How can a binder grip a surface where hydrophobic side chains lie among acidic ones, covering the former without stripping the latter of polar partners? The target is an SMI1/KNR4 family protein from Flavobacterium alkalisoli, and the binder is a nanobody.

Target sequence: MLEDIIDILKKNNIKPEPLFVEEINRFEKSCGVIFPATYKSFLQEMGKGAGHFMLGSDVFHKDIVDLSEGAKELIEENNLPQLPENAYVFWMHQGYQVAWFICNGNPNPDVYFFTEGEGSKDYVIMGTFTDFLDIQLQMSGLK

Starting nanobody: EVQLVESGGGLVQAGGSLRLSCVASGITISTRAMAWYRQPPGNERDWVATIYKSSTYYADSVKGRFTVSRDNAKNTLYLQMNSLEPEDTATYYCWDIMKDIWGQGTLVTVSS

Modelled complex:
Amino acid sequence: MLEDIIDILKKNNIKPEPLFVEEINRFEKSCGVIFPATYKSFLQEMGKGAGHFMLGSDVFHKDIVDLSEGAKELIEENNLPQLPENAYVFWMHQGYQVAWFICNGNPNPDVYFFTEGEGSKDYVIMGTFTDFLDIQLQMSGLK
Amino acid sequence: EVQLVESGGGLVQAGGSLRLSCVASGITISTRAMAWYRQPPGNERDWVATIYKSSTYYADSVKGRFTVSRDNAKNTLYLQMNSLEPEDTATYYCWDIMKDIWGQGTLVTVSS
Repeated sequence: MLEDIIDILKKNNIKPEPLFVEEINRFEKSCGVIFPATYKSFLQEMGKGAGHFMLGSDVFHKDIVDLSEGAKELIEENNLPQLPENAYVFWMHQGYQVAWFICNGNPNPDVYFFTEGEGSKDYVIMGTFTDFLDIQLQMSGLK
Repeated sequence: EVQLVESGGGLVQAGGSLRLSCVASGITISTRAMAWYRQPPGNERDWVATIYKSSTYYADSVKGRFTVSRDNAKNTLYLQMNSLEPEDTATYYCWDIMKDIWGQGTLVTVSS
């Protein structure tokens, strides 16, 4: 599921910091959704951090617990449609970029992405959750 | 430095077809999430299509009519537009999503 990503972190001497199953279960319950399998794997492998991988983004457990308010603000300010109730914001970058997926039983869901910029833009679909992580490896300079 | 240069726009009658190109330099598009956006006259930019690896995604308004593809050897992104409608009139841009890099755009005008 995340084997290629873990191999790249290992090659770069990055020790991922896991979130344990009990923590994941409590987190999932508190969010009121059923997390996709690939997202659970992400949390299990590196949910507490992964060195400089995605440094500067809110994606690890400590940072993501407050993302829904920031994402809602960004979406409203840019006149985008309100997120559906089964949407889960898993990533935000410095208050101007946001990513979410729909928790509908797909184990590796499509990622919706919005970036604030000059003029309004619509959101895009930019790949699956595992594709998003692969892109982030490139952005972090790890591959 | 990364550069994206769109071309292939022009005037076409409704029901016609056009193929847009976006030539990239400074990046290898085969490793990037790339998108087409369009900006109708007097309106905001709208997402059209995304390509990453072998996956493609389309806005509902163009699904079944537009096809995004690429030629990795030419480092070029394409948008094949069929069954064009006046509502498709816009300036079309290619975009490196995560780098937030845009081209200058190419104008498509669909006359009725």

All structures and binding outcomes here come from computation, not experiment. Residues are numbered sequentially along each chain, not by an antibody scheme. Each trial modifies the baseline, the best design so far.

## Trial 1

Problem: Is predicted binding better or worse with T50->I in the binder's CDR2?

Solution: Worse, most likely. The substitution replaces a hydroxyl with hydrocarbon, but neither design can be placed reliably on the target, so contacts offer no explanation. The starting design remains the baseline.

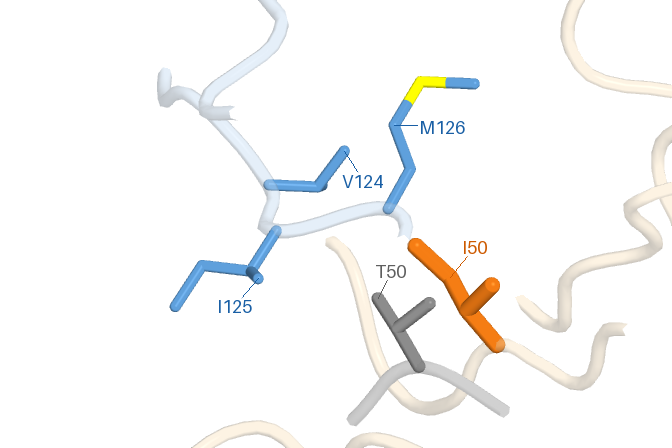
T50->I near target V124, I125 and M126, with the old side chain gray, the new one orange and target residues blue. Dashes in these pictures mark polar contacts in a single prediction; the discussion ignores those that don't recur across predictions.

## Trial 2

Problem: Is binding enhanced by K99->I in CDR3?

Solution: Yes, the prediction improves. A credible pose emerges, with I99 against target M139. A hydrophobic side chain plausibly suits methionine better than charged lysine does. This becomes the baseline.

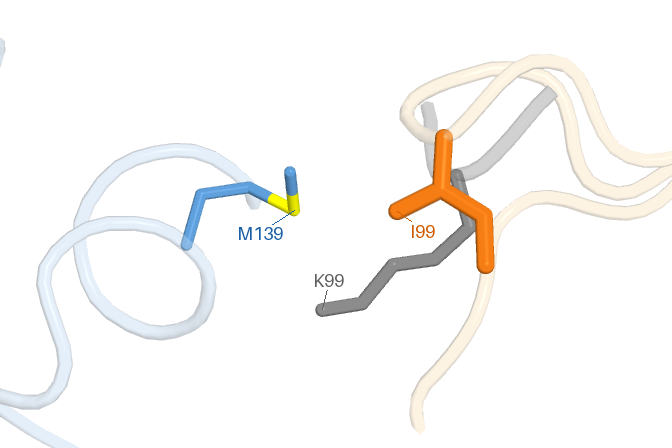
K99->I beside target M139.

## Trial 3

Problem: Do T31->S and R32->T in CDR1, with D100->M in CDR3, improve on the baseline?

Solution: No, predicted binding declines sharply, and the pose becomes uncertain. In the baseline, T31 hydrogen-bonds to target Q138, R32 grazes target M139, and D100 forms a salt bridge with target K121. Methionine cannot make that bridge, but no single substitution can be blamed.

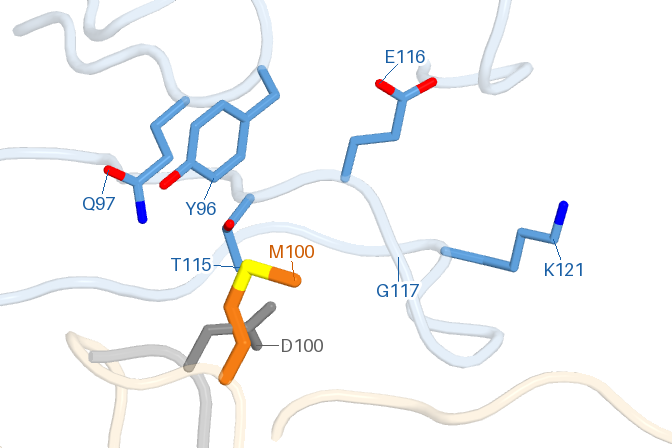
D100->M with target Q97, E116, G117 and K121.

## Trial 4

Problem: Do T50->A and Y52->W in CDR2, with I99->A in CDR3, sacrifice binding strength?

Solution: Yes, much predicted strength is lost, along with any dependable pose. Baseline T50 hydrogen-bonds to the target's I125 backbone, Y52 hydrogen-bonds to target D134 and Q138, and I99 touches target M139. Removing two hydroxyls and shrinking a hydrophobic side chain could each contribute.

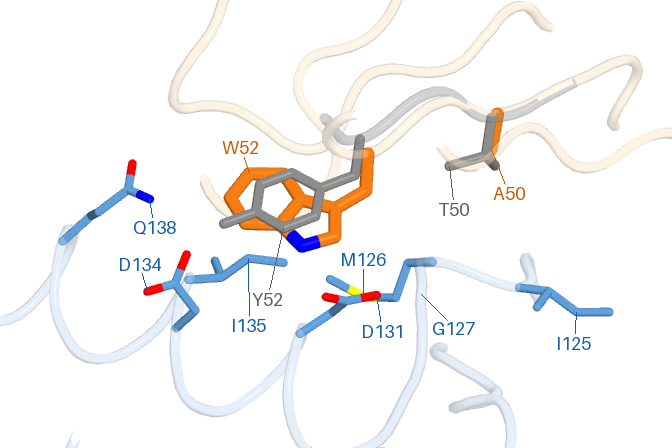
Y52->W and T50->A with target I125, M126, D134, I135 and Q138.

## Trial 5

Problem: Does binding get better or worse with Y57->R in CDR2?

Solution: Far better, by prediction. Arginine keeps tyrosine's packing against target I125 and G127 and adds a salt bridge to target D110, the likely source of the gain. Binder A33 now meets target I135, and binder S55 hydrogen-bonds to target D131, although two hydrogen bonds to target Q138 disappear. R57 joins the baseline.

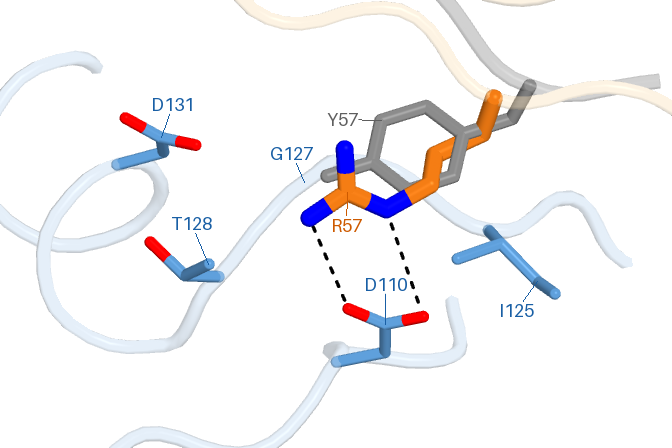
Y57->R with target D110, I125, G127 and D131.

## Trial 6

Problem: Does S55->Y in CDR2 enhance binding?

Solution: No, predicted binding is greatly diminished. Serine's hydrogen bond to target D131 gives way to tyrosine contacts with target D110, G127 and T128. Binder R57 stops packing against D110, and binder A33 leaves target I135, suggesting that the ring crowds a well-fitted region. S55 stays.

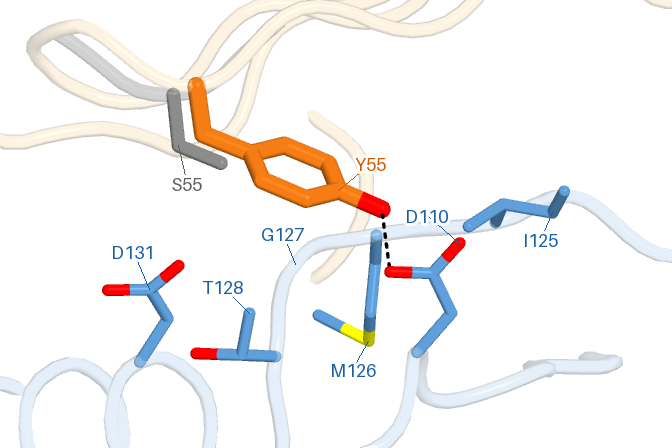
S55->Y with target D110, G127, T128 and D131.

## Trial 7

Problem: Compared with the baseline, does I29->L in CDR1 improve binding?

Solution: No, predicted binding is on a par. Neither isomer touches the target consistently, and a new backbone hydrogen bond from binder W47 to target D122 brings no clear benefit. The baseline is unchanged.

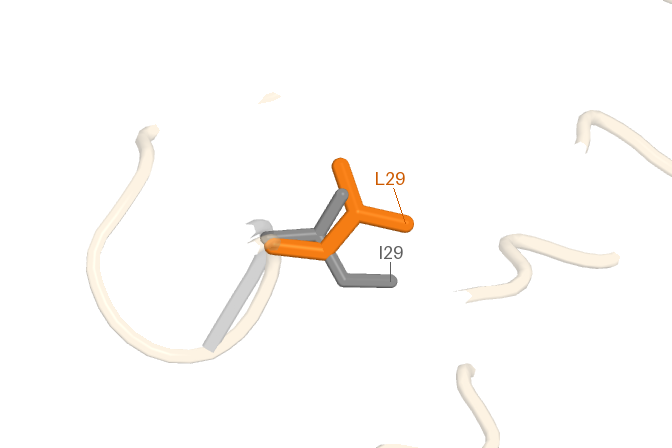
I29->L, with no target residue close enough to draw.

## Trial 8

Problem: Do Y52->R and S55->A in CDR2, with I97->T in CDR3, cost binding strength?

Solution: Yes, the predicted cost is large, and the binder docks differently. Y52 and S55 had hydrogen-bonded to target D134 and D131, while I97 covered target F113, V124 and M126. Now R52 pairs with target E77 and E116, A55 lies by target E69, and T97 meets target Y96. The new salt bridges apparently cannot repay the abandoned contacts.

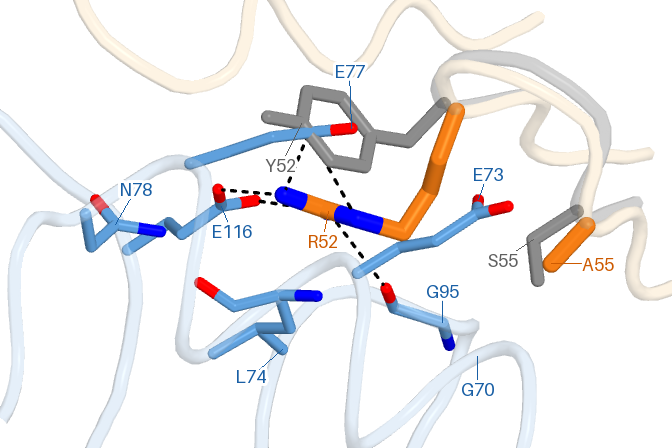
Y52->R and S55->A near target E73, L74, E77 and E116, with the old binder laid onto the new pose.

## Trial 9

Problem: Is binding better or worse with I29->L in CDR1, S54->D in CDR2 and W95->V in CDR3?

Solution: Better, most likely. Positions 29 and 54 make no lasting target contact before or after, and valine gives up tryptophan's packing on target T115 and V124. Elsewhere, binder D100 and W102 engage target E118, and binder Y52 gains a hydrogen bond to the target's D134 backbone. Removing bulk may let the loops settle, but the credit cannot be assigned. All three substitutions enter the baseline.

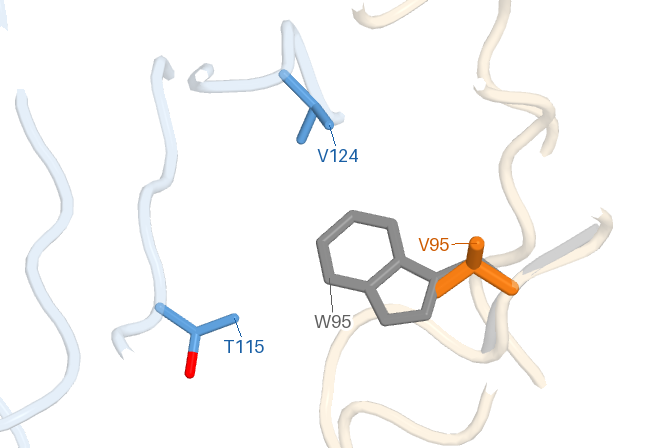
W95->V beside target T115 and V124.

## Trial 10

Problem: Is binding enhanced by R57->Y, which restores the original CDR2 residue?

Solution: No, the prediction falls steeply and no convincing pose remains. Tyrosine could still offer packing to target I125 and G127, but it has no positive charge for target D110. This supports the salt bridge explanation of trial 5, and R57 stays.

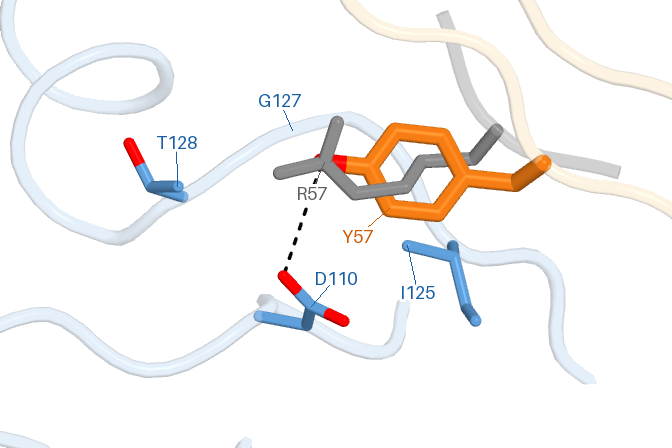
R57->Y with target D110, I125, G127 and T128.

## Trial 11

Problem: Do A33->V, R57->L and D100->A, one in each CDR, improve on the baseline?

Solution: No, predicted binding declines severely, leaving the placement unclear. The substitutions enlarge the residue against target I135, remove the charge facing target D110, and trim the residue that hydrogen-bonds to the target's E118 backbone. This trial cannot separate their effects.

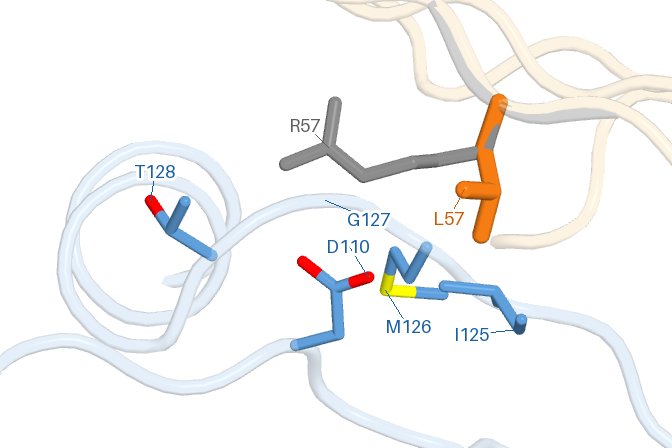
R57->L near target D110, I125 and G127, with the variant laid onto the earlier design's pose.

## Trial 12

Problem: Do T50->Y and R57->L in CDR2, with D100->H in CDR3, sacrifice strength?

Solution: Yes, heavily, according to a prediction that yields no reliable pose. T50 fits against target M126 and the I125 backbone, where tyrosine may be too large. R57's salt bridge and D100's hydrogen bond are also at stake, so the cause is ambiguous.

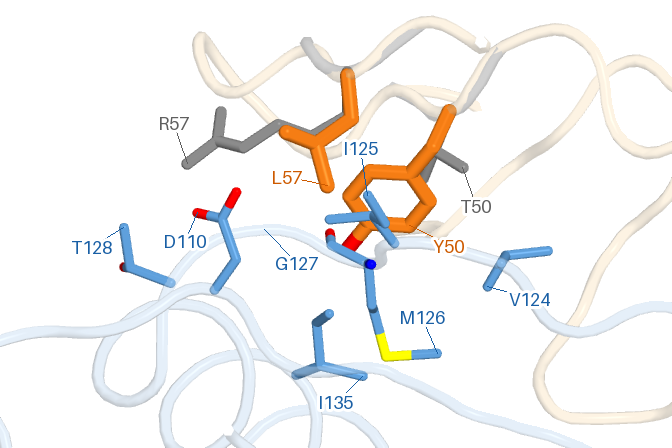
T50->Y and R57->L near target D110, I125 and M126, with the variant laid onto the earlier design's pose.

## Trial 13

Problem: Does binding get better or worse with R57->L alone?

Solution: Far worse, most likely, with no trustworthy pose. Leucine offers hydrocarbon for target I125 but nothing for the charge on target D110. This substitution alone could account for the losses in trials 11 and 12, so those say little about their other substitutions.

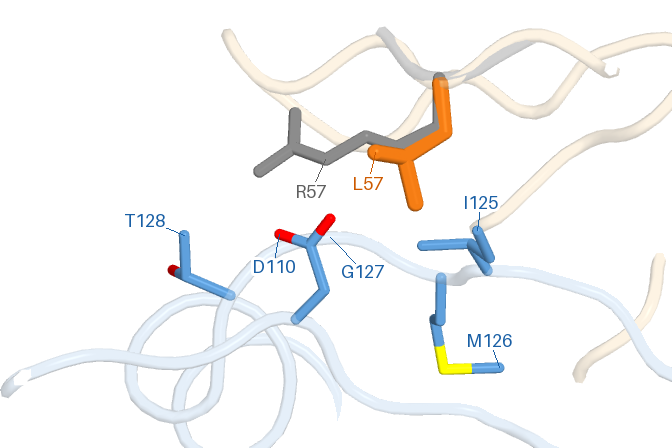
R57->L by target D110, I125 and G127, with the variant laid onto the earlier design's pose.

## Trial 14

Problem: Is binding enhanced by Y52->E in CDR2?

Solution: No, it is predicted to be much diminished, and the pose is no longer secure. Y52 hydrogen-bonds to both the side chain and backbone of target D134 while resting on target I135. Glutamate lacks the ring and would probably be repelled by target D131 and D134. Y52 stays.

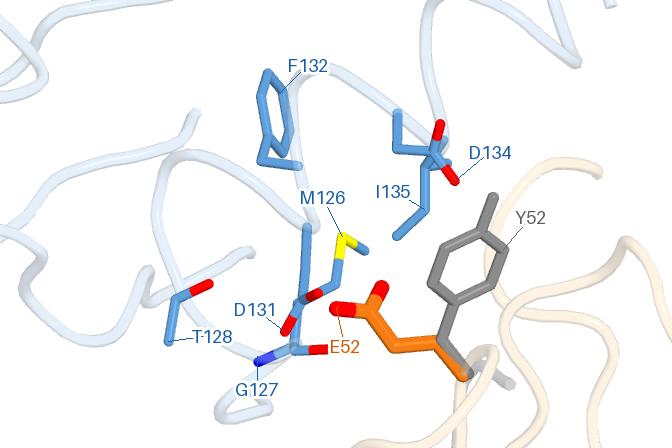
Y52->E near target D131, D134 and I135, with the variant laid onto the earlier design's pose.

## Trial 15

Problem: Compared with the baseline, does D100->H in CDR3 improve binding?

Solution: No, predicted binding declines. Aspartate touches target G117 and hydrogen-bonds to the E118 backbone. Histidine hydrogen-bonds to target Q97 and E118 and packs against target F113 and T115. However, binder I97 loses F113, and binder Y52 loses its bond to the target's D134 backbone. The ring may gain its contacts by displacing better ones, and D100 stays.

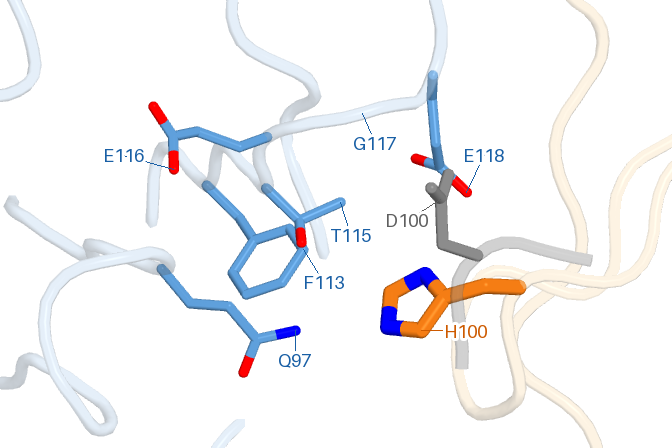
D100->H with target Q97, F113, T115, G117 and E118.

## What this target wants

The best design is that of trial 9, carrying I29->L, S54->D, Y57->R, W95->V and K99->I. Its modelled interface is confident, and its predicted binding is far better than the start's.

Final nanobody: EVQLVESGGGLVQAGGSLRLSCVASGITLSTRAMAWYRQPPGNERDWVATIYKDSTRYADSVKGRFTVSRDNAKNTLYLQMNSLEPEDTATYYCVDIMIDIWGQGTLVTVSS

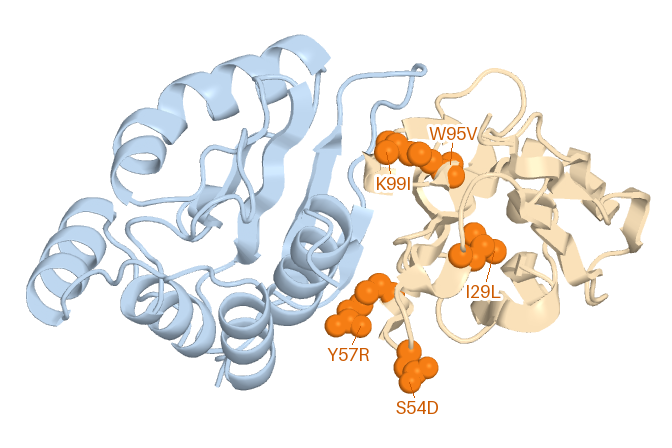
The final complex, with the target pale blue, the binder pale orange and side chains that differ from the start as orange spheres.

The predictions favor hydrophobic packing bordered by polar partners for the target's aspartates. Binder I97 and M98 cover target F113 and M126, M98 also reaches target W91, I135 and M139, and framework W47 rests on target V124 and I125. These roles come from the modelled structure, as none is tested alone. Isoleucine is preferred to lysine at binder position 99, although its M139 contact does not persist in the final model.

In CDR2, the predictions favor arginine at 57 for target D110, tyrosine at 52 for target D134 and I135, and a small hydroxyl side chain at 55 for target D131. Binder T50 hydrogen-bonds to the target's I125 backbone, and binder K53 pairs with target D134, though it lies near the like-charged target K143. In CDR3, aspartate at 100 suits the target's E118 backbone.

The changes to avoid, by these predictions, are an uncharged residue at binder position 57, an acid at 52, and rings at 55 or 100, where new contacts come at the expense of established ones.